Student: The target is a DUF3168 domain-containing protein from Planococcus.

Target sequence: MKEVEHLTTNLIPTVELQKAVYQKLSAHYTTYDLRPPNAQFPYILIGEDVTVDNLTKGDKRTTHNLTIHTFSQSTKSLESKTMNHLVKESLLNDLELSGFYVDLNKLSMMMTTKEEETDGAIHHGIIQFDITIREK

Starting antibody Fv: VH: QVQLVQSGAEVKKPGSSVKVSCKASGGTFNDNHTSWVRQAPGQGLEWMGRIDPIYDTANYAQKFQGRVTITADKSTSTAYMELSSLRSEDTAVYYCARRVNLRSSSGGYSSTEVWGQGTAVTVSS VL: DIQMTQSPSSLSASVGDRVTITCRASQSVSYALSWYQQKPGKAPKLLIYAASLLASGVPSRFSGSGSGTDFTLTITSLQPEDFATYYCQQLYDYTFTFGQGTKVEIK

In silico complex, binder last:
């Protein structure tokens, strides 16, 4: 085993979390961190990251409630359900961030809403995670 | 419609490098990663790596780690794949590919992939 | 890297036949599985994404099923234009490995 001097960097927790999430999800579906004007279905939107610092002295942890949105326009709900399941599986397993440990990662909520449109129903998945990360 | 146009065929000597380009035109630019895939004569498809359009992060297949470099130039909508220390086993057609979403004339939306035309690279003495 | 194994390596079939090709992953890839068709001298064409969703412009005689480690591509009534080589690809992790391919030939 090689001993390496640990180099501390000024990495931003929300930025590194979003980057890691993007890397996992963009493999499967078109993924945005900011929705473009003419986004075409199906796609994933990396949504809100509600961050809470640890209140205990000396602890360098942050807890993130991260919302992921999925959007599908199909005559069947299969695409939306498959997207939501894949988002869940991809983010709960083997999520790795540069400069941080993932101490806790759990699904906090998963739901789907449906909007009837003239062009067909839009299925909107909302998947939320509670993720606690700690500086390495 | 998104189209991917690759650079032309190349003949290379062992030990040299090749850099293949893949220019995107039409459609929504930088929506998706660009993958690189090669196929040796009579062989199957071999995924080499990809680059994402947001963070410019590349991921490589273990086999090519250390020999391949994938980059992108957003200003020209062009991705590049460079393979170094070429050997005769690297003789192949090299493809770029990108996922796109299309509005169907029969209703709804679906995904497909756009592939470049392929770039033949021959490595010989 | 996740290894993908296709079966069979080749098969012979007649127009109108039902054809089934399988793909096995070395670990779970959830639903992150695509199927491709390739004809000689051409780039591959996406048929199925997310294990079971039909790509744009693909005929409904093609279908995909499975999740986790075991996946199936089915052609319910083989047509003359379906004689080609078929590949699966996993897109679950940071590398997107292909299976070795299955050649479908005319009997």
């Amino acid at each position: 085993m090689k001993e390496v001097e640990h180099l501390t960097t000024n990495l931003i927790p929300t930025v590194e979390l979003q980057k890691a999430v993007y890397q996992k999800l963009s493999a499967h579906y078109t993924t945005y961190d900011l929705r473009p004007p003419n986004a075409q279905f199906p796609y994933i939107l990396i949504g809100e990251d509600v961050t809470v610092d640890n209140l205990t002295k000396g602890d360098k942890r942050t807890t993130h409630n991260l919302t992921i949105h999925t959007f599908s326009q199909s005559t069947k709900s299969l695409e939306s359900k498959t997207m939501n399941h894949l988002v869940k599986e991809s983010l709960l397993n083997d999520l790795e961030l540069s400069g941080f440990y993932v101490d806790l990662n759990k699904l906090s909520m998963m739901m789907t809403t449906k909007e009837e449109e003239t062009d067909g129903a839009i299925h909107h998945g909302i998947i939320q995670f509670d993720i606690t990360i700690r500086e390495k | 419609q998104v189209q991917l146009v690759q650079s032309g065929a190349e003949v290379k000597k062992p030990g040299s490098s090749v850099k293949v380009s893949c220019k995107a035109s039409g459609g929504t630019f930088n929506d998706n990663h660009t993958s690189w895939v090669r196929q040796a004569p009579g062989q199957g498809l071999e995924w080499m790596g990809r680059i994402d359009p947001i963070y410019d992060t590349a991921n490589y297949a273990q086999k090519f780690q250390g020999r391949v470099t994938i980059t992108a130039d957003k200003s020209t909508s062009t991705a590049y794949m460079e393979l170094s220390s070429l050997r005769s086993e690297d003789t192949a057609v090299y493809y770029c590919a990108r996922r796109v979403n299309l509005r169907s004339s029969s209703g709804g939306y679906s995904s497909t992939e756009v592939w470049g035309q392929g770039t033949a690279v021959t490595v010989s003495s | 890297d996740i290894q993908m194994t296709q079966s069979p390596s080749s098969l012979s079939a007649s127009v109108g036949d039902r054809v089934t090709i399988t793909c096995r992953a070395s670990q779970s890839v959830s639903y992150a599985l695509s199927w491709y068709q390739q004809k000689p001298g051409k780039a591959p064409k996406l048929l199925i994404y997310a294990a079971s969703l039909l790509a744009s412009g693909v005929p409904s005689r093609f279908s995909g099923s499975g999740s986790g480690t075991d996946f199936t591509l089915t052609i319910t009534s083989l047509q003359p234009e379906d004689f080609a080589t078929y590949y699966c690809q996993q897109l679950y992790d940071y590398t997107f490995t292909f299976g070795q391919g299955t050649k479908v030939e005319i009997k």

Tutor: All the structures and binding outcomes here are computed predictions, and none is a measurement.

Student: The first design carries L:p.Asp93Gly, numbering sequentially along each chain. Suppose I say it impairs recognition of the target. True?

Tutor: Not true; predicted recognition stays about steady. Neither aspartate nor glycine at this CDR-L3 position makes a lasting contact, which may explain the tolerance. Nearby, L:Leu91, L:Tyr92 and L:Tyr94 pick up contacts with the target's Ala27, Asp94 and Glu96, respectively, to no clear benefit. H: and L: mark the binder's heavy and light chains, and target residues have no prefix. The starting design remains the current lead.

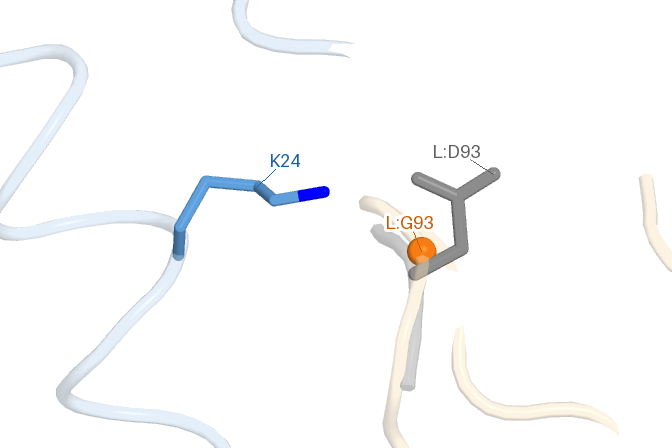
L:p.Asp93Gly near target Lys24, with the old side chain in gray, the new residue in orange and the target in blue. Each close-up shows one of several predicted models, with close polar atoms joined by dashes; the text goes by what most predictions agree on, which may be fewer bonds.

Student: How does binding shift, if at all, with H:p.Asn32Ser + L:p.Ser52Gln?

Tutor: Predicted binding hardly shifts, so neither edit is kept. In CDR-H1, H:Asn32 rests against Thr30 and hydrogen-bonds to it. Serine lets go, although H:Asp31 now touches that threonine. In CDR-L2, the longer L:Gln52 settles against Leu78, which serine only grazes. Loss and gain may cancel, or both may matter little.

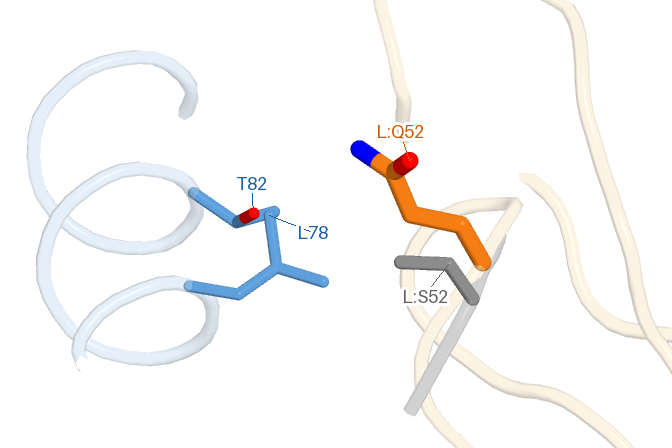
L:p.Ser52Gln with target Leu78 and Thr82.

Student: Would H:p.Asn101His bind any differently from the current lead?

Tutor: Yes, more weakly in the prediction, and the edit is dropped. H:Asn101 in CDR-H3 hydrogen-bonds to Thr30 and the backbone of Gln40 and Pro42, while nestling against Gln40, Phe41 and Pro42. Histidine keeps only the Thr30 bond, and H:Tyr109 loses its packing against Gln73. A compact amide that both donates and accepts hydrogen bonds probably fits this target loop better than a ring.

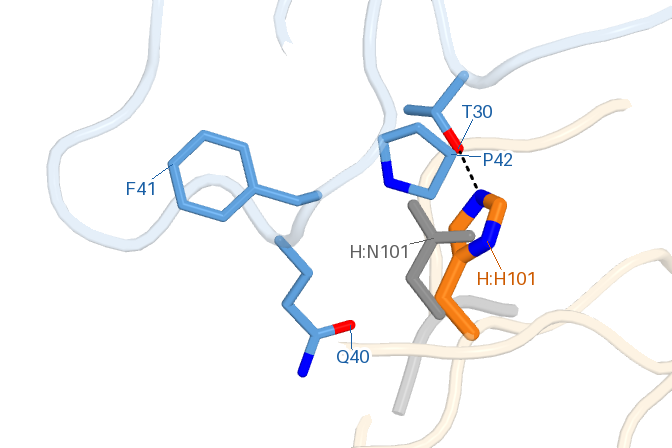
H:p.Asn101His with target Thr30, Gln40, Phe41 and Pro42.

Student: What happens to binding when the binder carries H:p.His33Leu?

Tutor: Binding is predicted to improve, and this design becomes the current lead. H:His33 in CDR-H1 hydrogen-bonds to the backbone of Ser26, whereas leucine simply sits against that helical residue. Burying a polar ring means stripping away its water, a cost that a hydrogen bond does not always repay. A nonpolar side chain may fill the space more cheaply.

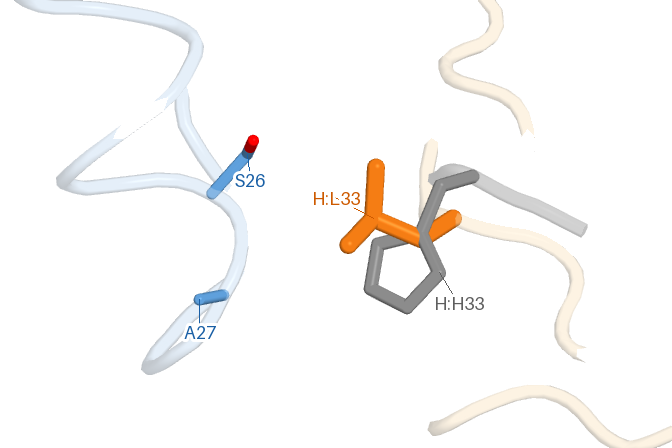
H:p.His33Leu with target Ser26 and Ala27.

Student: After L:p.Ser30Arg, does binding go down?

Tutor: Yes, predicted binding falls sharply, so serine stays. L:Ser30 in CDR-L1 lies against Glu89. Arginine adds a salt bridge to it, plus packing and a hydrogen bond with Asn93, and other light-chain contacts appear too. However, H:Tyr109 loses its backbone-to-backbone hydrogen bond with Gln73. Accommodating the long side chain might shift the binder, but the contacts do not account for so large a drop.

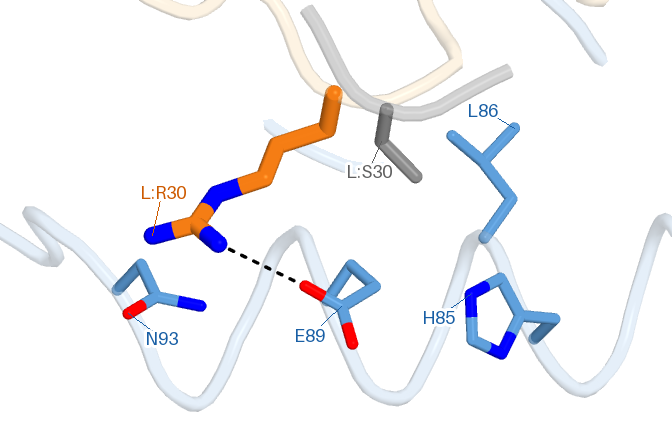
L:p.Ser30Arg with target His85, Leu86, Glu89 and Asn93.

Student: Is L:p.Tyr92Trp likely to gain or lose affinity?

Tutor: It is predicted to gain affinity, and it joins H:Leu33 in the current lead. L:Tyr92 in CDR-L3 hydrogen-bonds to the backbone of Glu89. Tryptophan instead spreads across Glu89, Ser90 and Asn93 and hydrogen-bonds to Asp94. Its broader ring plausibly covers this helix end better while still offering a hydrogen-bond donor. H:Arg99 also gains a bond to the Ser26 backbone and contact with Tyr29.

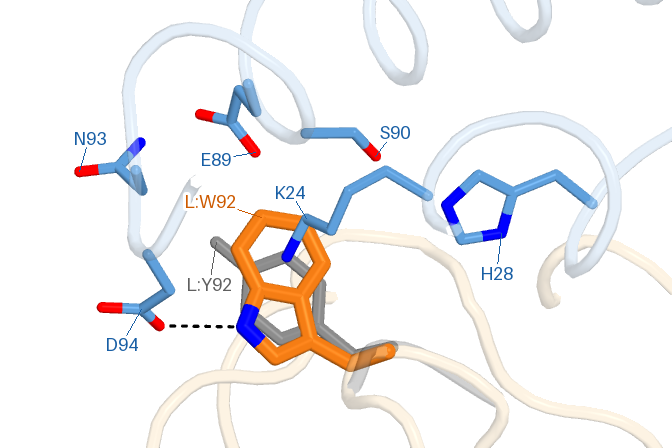
L:p.Tyr92Trp with target Lys24, His28, Glu89, Ser90, Asn93 and Asp94.

Student: On this new lead, H:p.Asn101His would impair recognition. True?

Tutor: True, predicted recognition is impaired again, and asparagine stays. This time histidine retains contact with Phe41 and Pro42 as well as the Thr30 bond, while H:Arg99 loses its hold on Ser26, Ala27 and Tyr29. In both backgrounds the hydrogen bonds to the Gln40 and Pro42 backbone vanish, making them a likely reason for preferring asparagine.

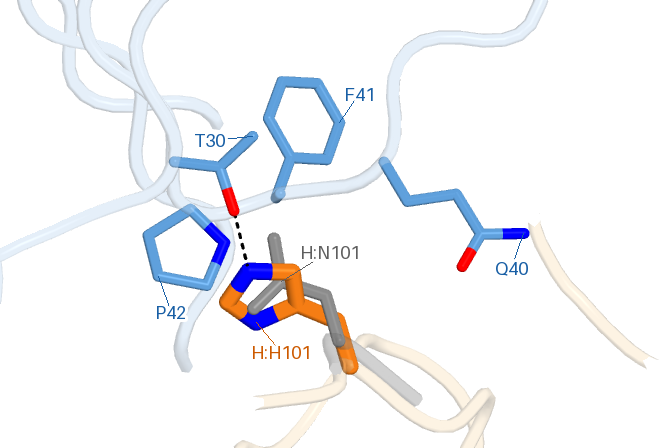
H:p.Asn101His beside target Thr30 and the stretch from Gln40 to Pro42.

Student: Can you tell me whether binding shifts with H:p.Asn30Ser?

Tutor: It shows no real shift in the prediction, and the current lead stands. Neither side chain at this CDR-H1 position engages the target consistently, so there is probably little to lose. L:Leu53 gains contact with Thr82 without evident benefit.

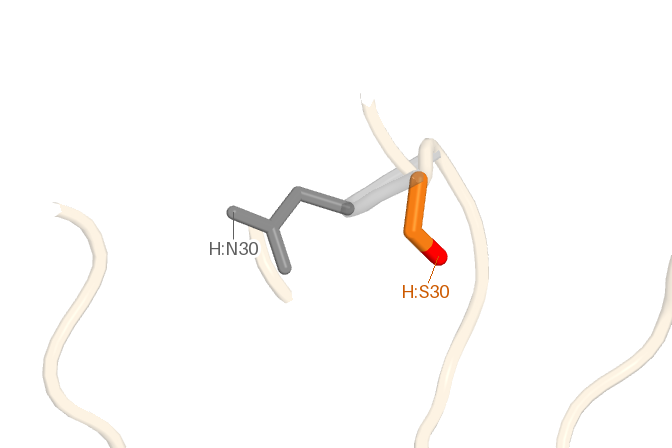
H:p.Asn30Ser, with no target residue near enough to be drawn.

Student: Would L:p.Leu53Val leave binding any different from the current lead's?

Tutor: No, modelled binding is essentially the same, and leucine is retained. L:Leu53 in CDR-L2 leans on Leu78 and Glu79, while the shorter valine merely brushes Glu79. That packing apparently contributes little.

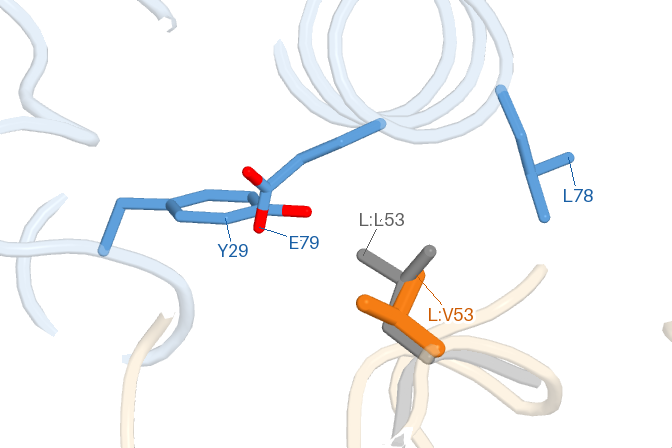
L:p.Leu53Val with target Tyr29, Leu78 and Glu79.

Student: What happens to binding with H:p.Arg99Glu + L:p.Tyr49Asn?

Tutor: Binding is expected to deteriorate greatly, and both edits are discarded. H:Arg99 in CDR-H3 hydrogen-bonds to the backbone of Ser26, Ala27 and His28 and lies against His28 and Tyr29. Arginine suits the exposed carbonyls at a helix end; glutamate is shorter, negative and unable to donate those bonds, and it only skims the surface. Meanwhile, framework residue L:Tyr49 touches Tyr29 and hydrogen-bonds to Glu79, and asparagine does neither. Either loss could be serious, and this design cannot separate them.

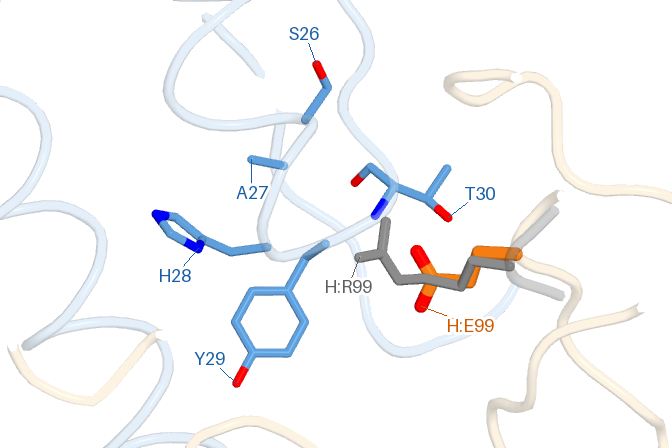
H:p.Arg99Glu with target Ser26, Ala27, His28, Tyr29 and Thr30.

Student: Does binding go down after H:p.Tyr55Gln + H:p.Thr57Leu?

Tutor: Yes, computed binding goes down, so the current lead is unchanged. Both positions are in CDR-H2. H:Tyr55 hydrogen-bonds to Gln18 and lies along Lys19 and Tyr22, but glutamine keeps only the Tyr22 contact. H:Leu57 meets Gln23 just as threonine does, and elsewhere L:Tyr49 parts from Tyr29. Losing the aromatic surface against this helix is a plausible cause, though neither edit is tested alone.

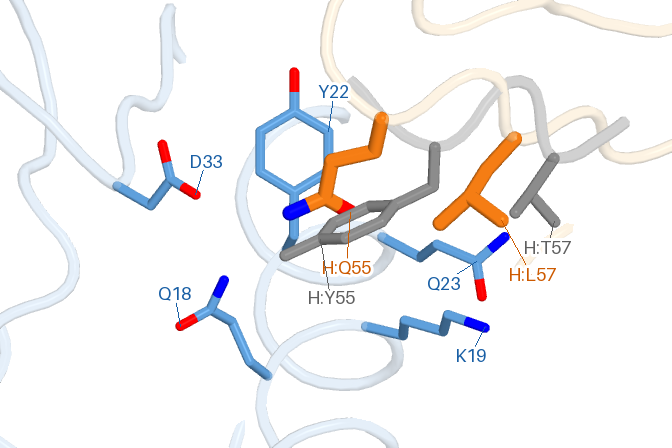
H:p.Tyr55Gln + H:p.Thr57Leu with target Gln18, Lys19, Tyr22, Gln23 and Asp33.

Student: Assess whether L:p.Phe96Leu gains or loses affinity.

Tutor: Likely neither; predicted affinity holds, and the edit is not carried forward. L:Phe96 in CDR-L3 presses against Ala27, which leucine scarcely reaches. L:Leu91 now contacts that alanine and may compensate.

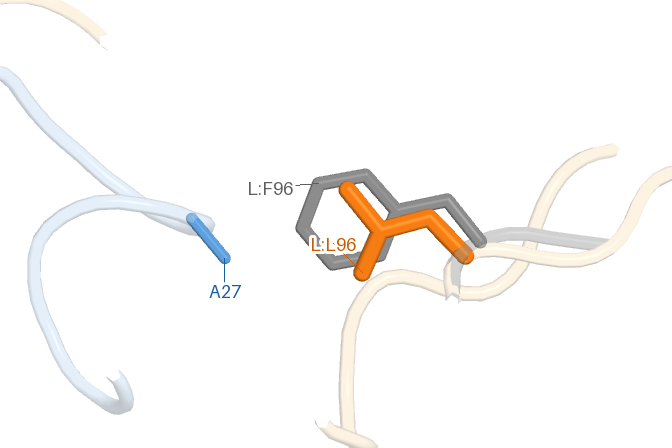
L:p.Phe96Leu with target Ala27.

Student: H:p.Ile54Val would impair recognition. Is that true?

Tutor: Not true; modelled recognition stays about level, and the current lead keeps isoleucine. Both branched, nonpolar side chains rest against Tyr22 from CDR-H2, so isoleucine's extra carbon seems dispensable.

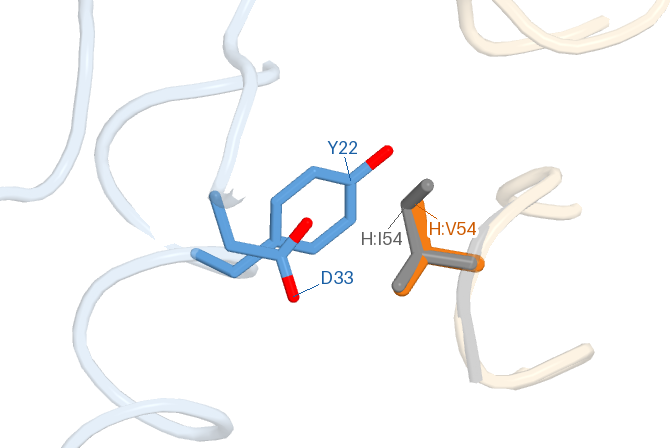
H:p.Ile54Val with target Tyr22 and Asp33.

Student: Which way, if any, does binding shift with H:p.Thr57Ile + L:p.Leu91Lys?

Tutor: Predicted binding shifts upward, and both edits enter the current lead. Their own contacts do not explain it: H:Ile57 still touches Gln23, and L:Lys91 still hydrogen-bonds through its backbone to His28, with no salt bridge from the new charge. Around them, H:Arg99 gains a bond to the Tyr29 backbone, and L:Trp92 bonds through its own backbone to His28 while losing contact with Asn93. The loops may be seated better, but neither edit can take the credit alone.

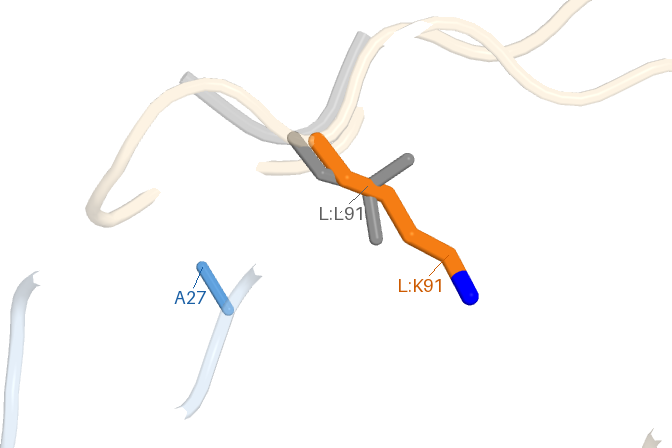
L:p.Leu91Lys with target Ala27.

Student: Would H:p.Tyr55Phe bind any differently from that lead?

Tutor: No, essentially no differently in the prediction, so tyrosine stays. Phenylalanine lacks the hydroxyl and loses the hydrogen bond to Gln18, yet its ring covers Gln18, Lys19 and Tyr22. H:Asn59 also gains a bond to Gln23. Together with the earlier glutamine design, this suggests that the ring matters more than the hydroxyl.

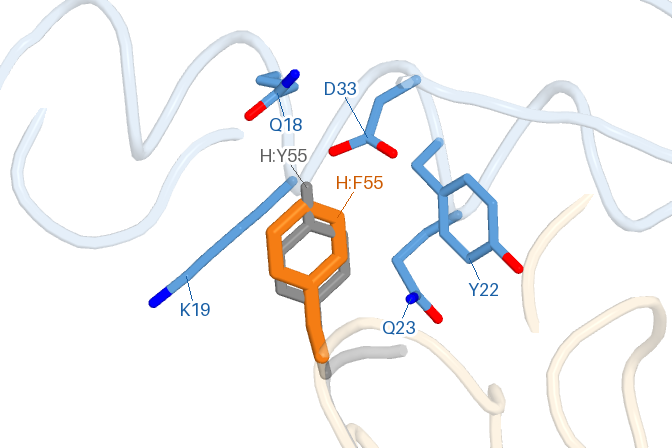
H:p.Tyr55Phe with target Gln18, Lys19, Tyr22, Gln23 and Asp33.

Student: Which design is best overall?

Tutor: The one carrying H:p.His33Leu + H:p.Thr57Ile + L:p.Leu91Lys + L:p.Tyr92Trp. Its predicted binding is far better than the starting design's, and its interface is modelled with confidence.

Final sequence: VH: QVQLVQSGAEVKKPGSSVKVSCKASGGTFNDNLTSWVRQAPGQGLEWMGRIDPIYDIANYAQKFQGRVTITADKSTSTAYMELSSLRSEDTAVYYCARRVNLRSSSGGYSSTEVWGQGTAVTVSS VL: DIQMTQSPSSLSASVGDRVTITCRASQSVSYALSWYQQKPGKAPKLLIYAASLLASGVPSRFSGSGSGTDFTLTITSLQPEDFATYYCQQKWDYTFTFGQGTKVEIK

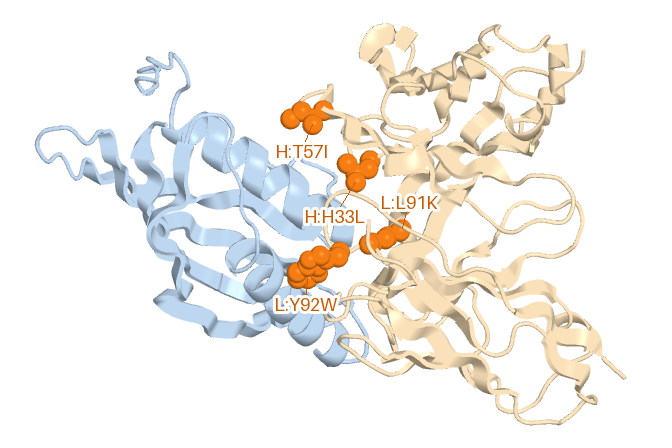
The whole final complex, with the target in pale blue, the binder in pale orange and the side chains that differ from the start as orange spheres.

Student: What does this target want from a binder?

Tutor: The predictions favor side chains that hydrogen-bond to its exposed backbone: the small amide of H:Asn101 at Gln40 and Pro42, and probably H:Arg99 along Ser26 to Tyr29. They also favor nonpolar H:Leu33 against Ser26, broad L:Trp92 over Glu89 and Ser90, and apparently an aromatic ring at H:55 against Lys19 and Tyr22. H:Ile57 and L:Lys91 are supported only as a pair.

Smaller nonpolar residues are tolerated at H:54, L:53 and L:96, as is serine at H:30. Glycine is tolerated at L:93 in the starting design, but L:Asp93 forms a salt bridge with Lys24 in the final one, so that tolerance may not carry over.

The predictions argue against histidine at H:101, against pairing H:Gln55 with H:Leu57, and strongly against pairing H:Glu99 with L:Asn49. They also strongly prefer small serine to arginine at L:30, however attractive arginine's salt bridge looks.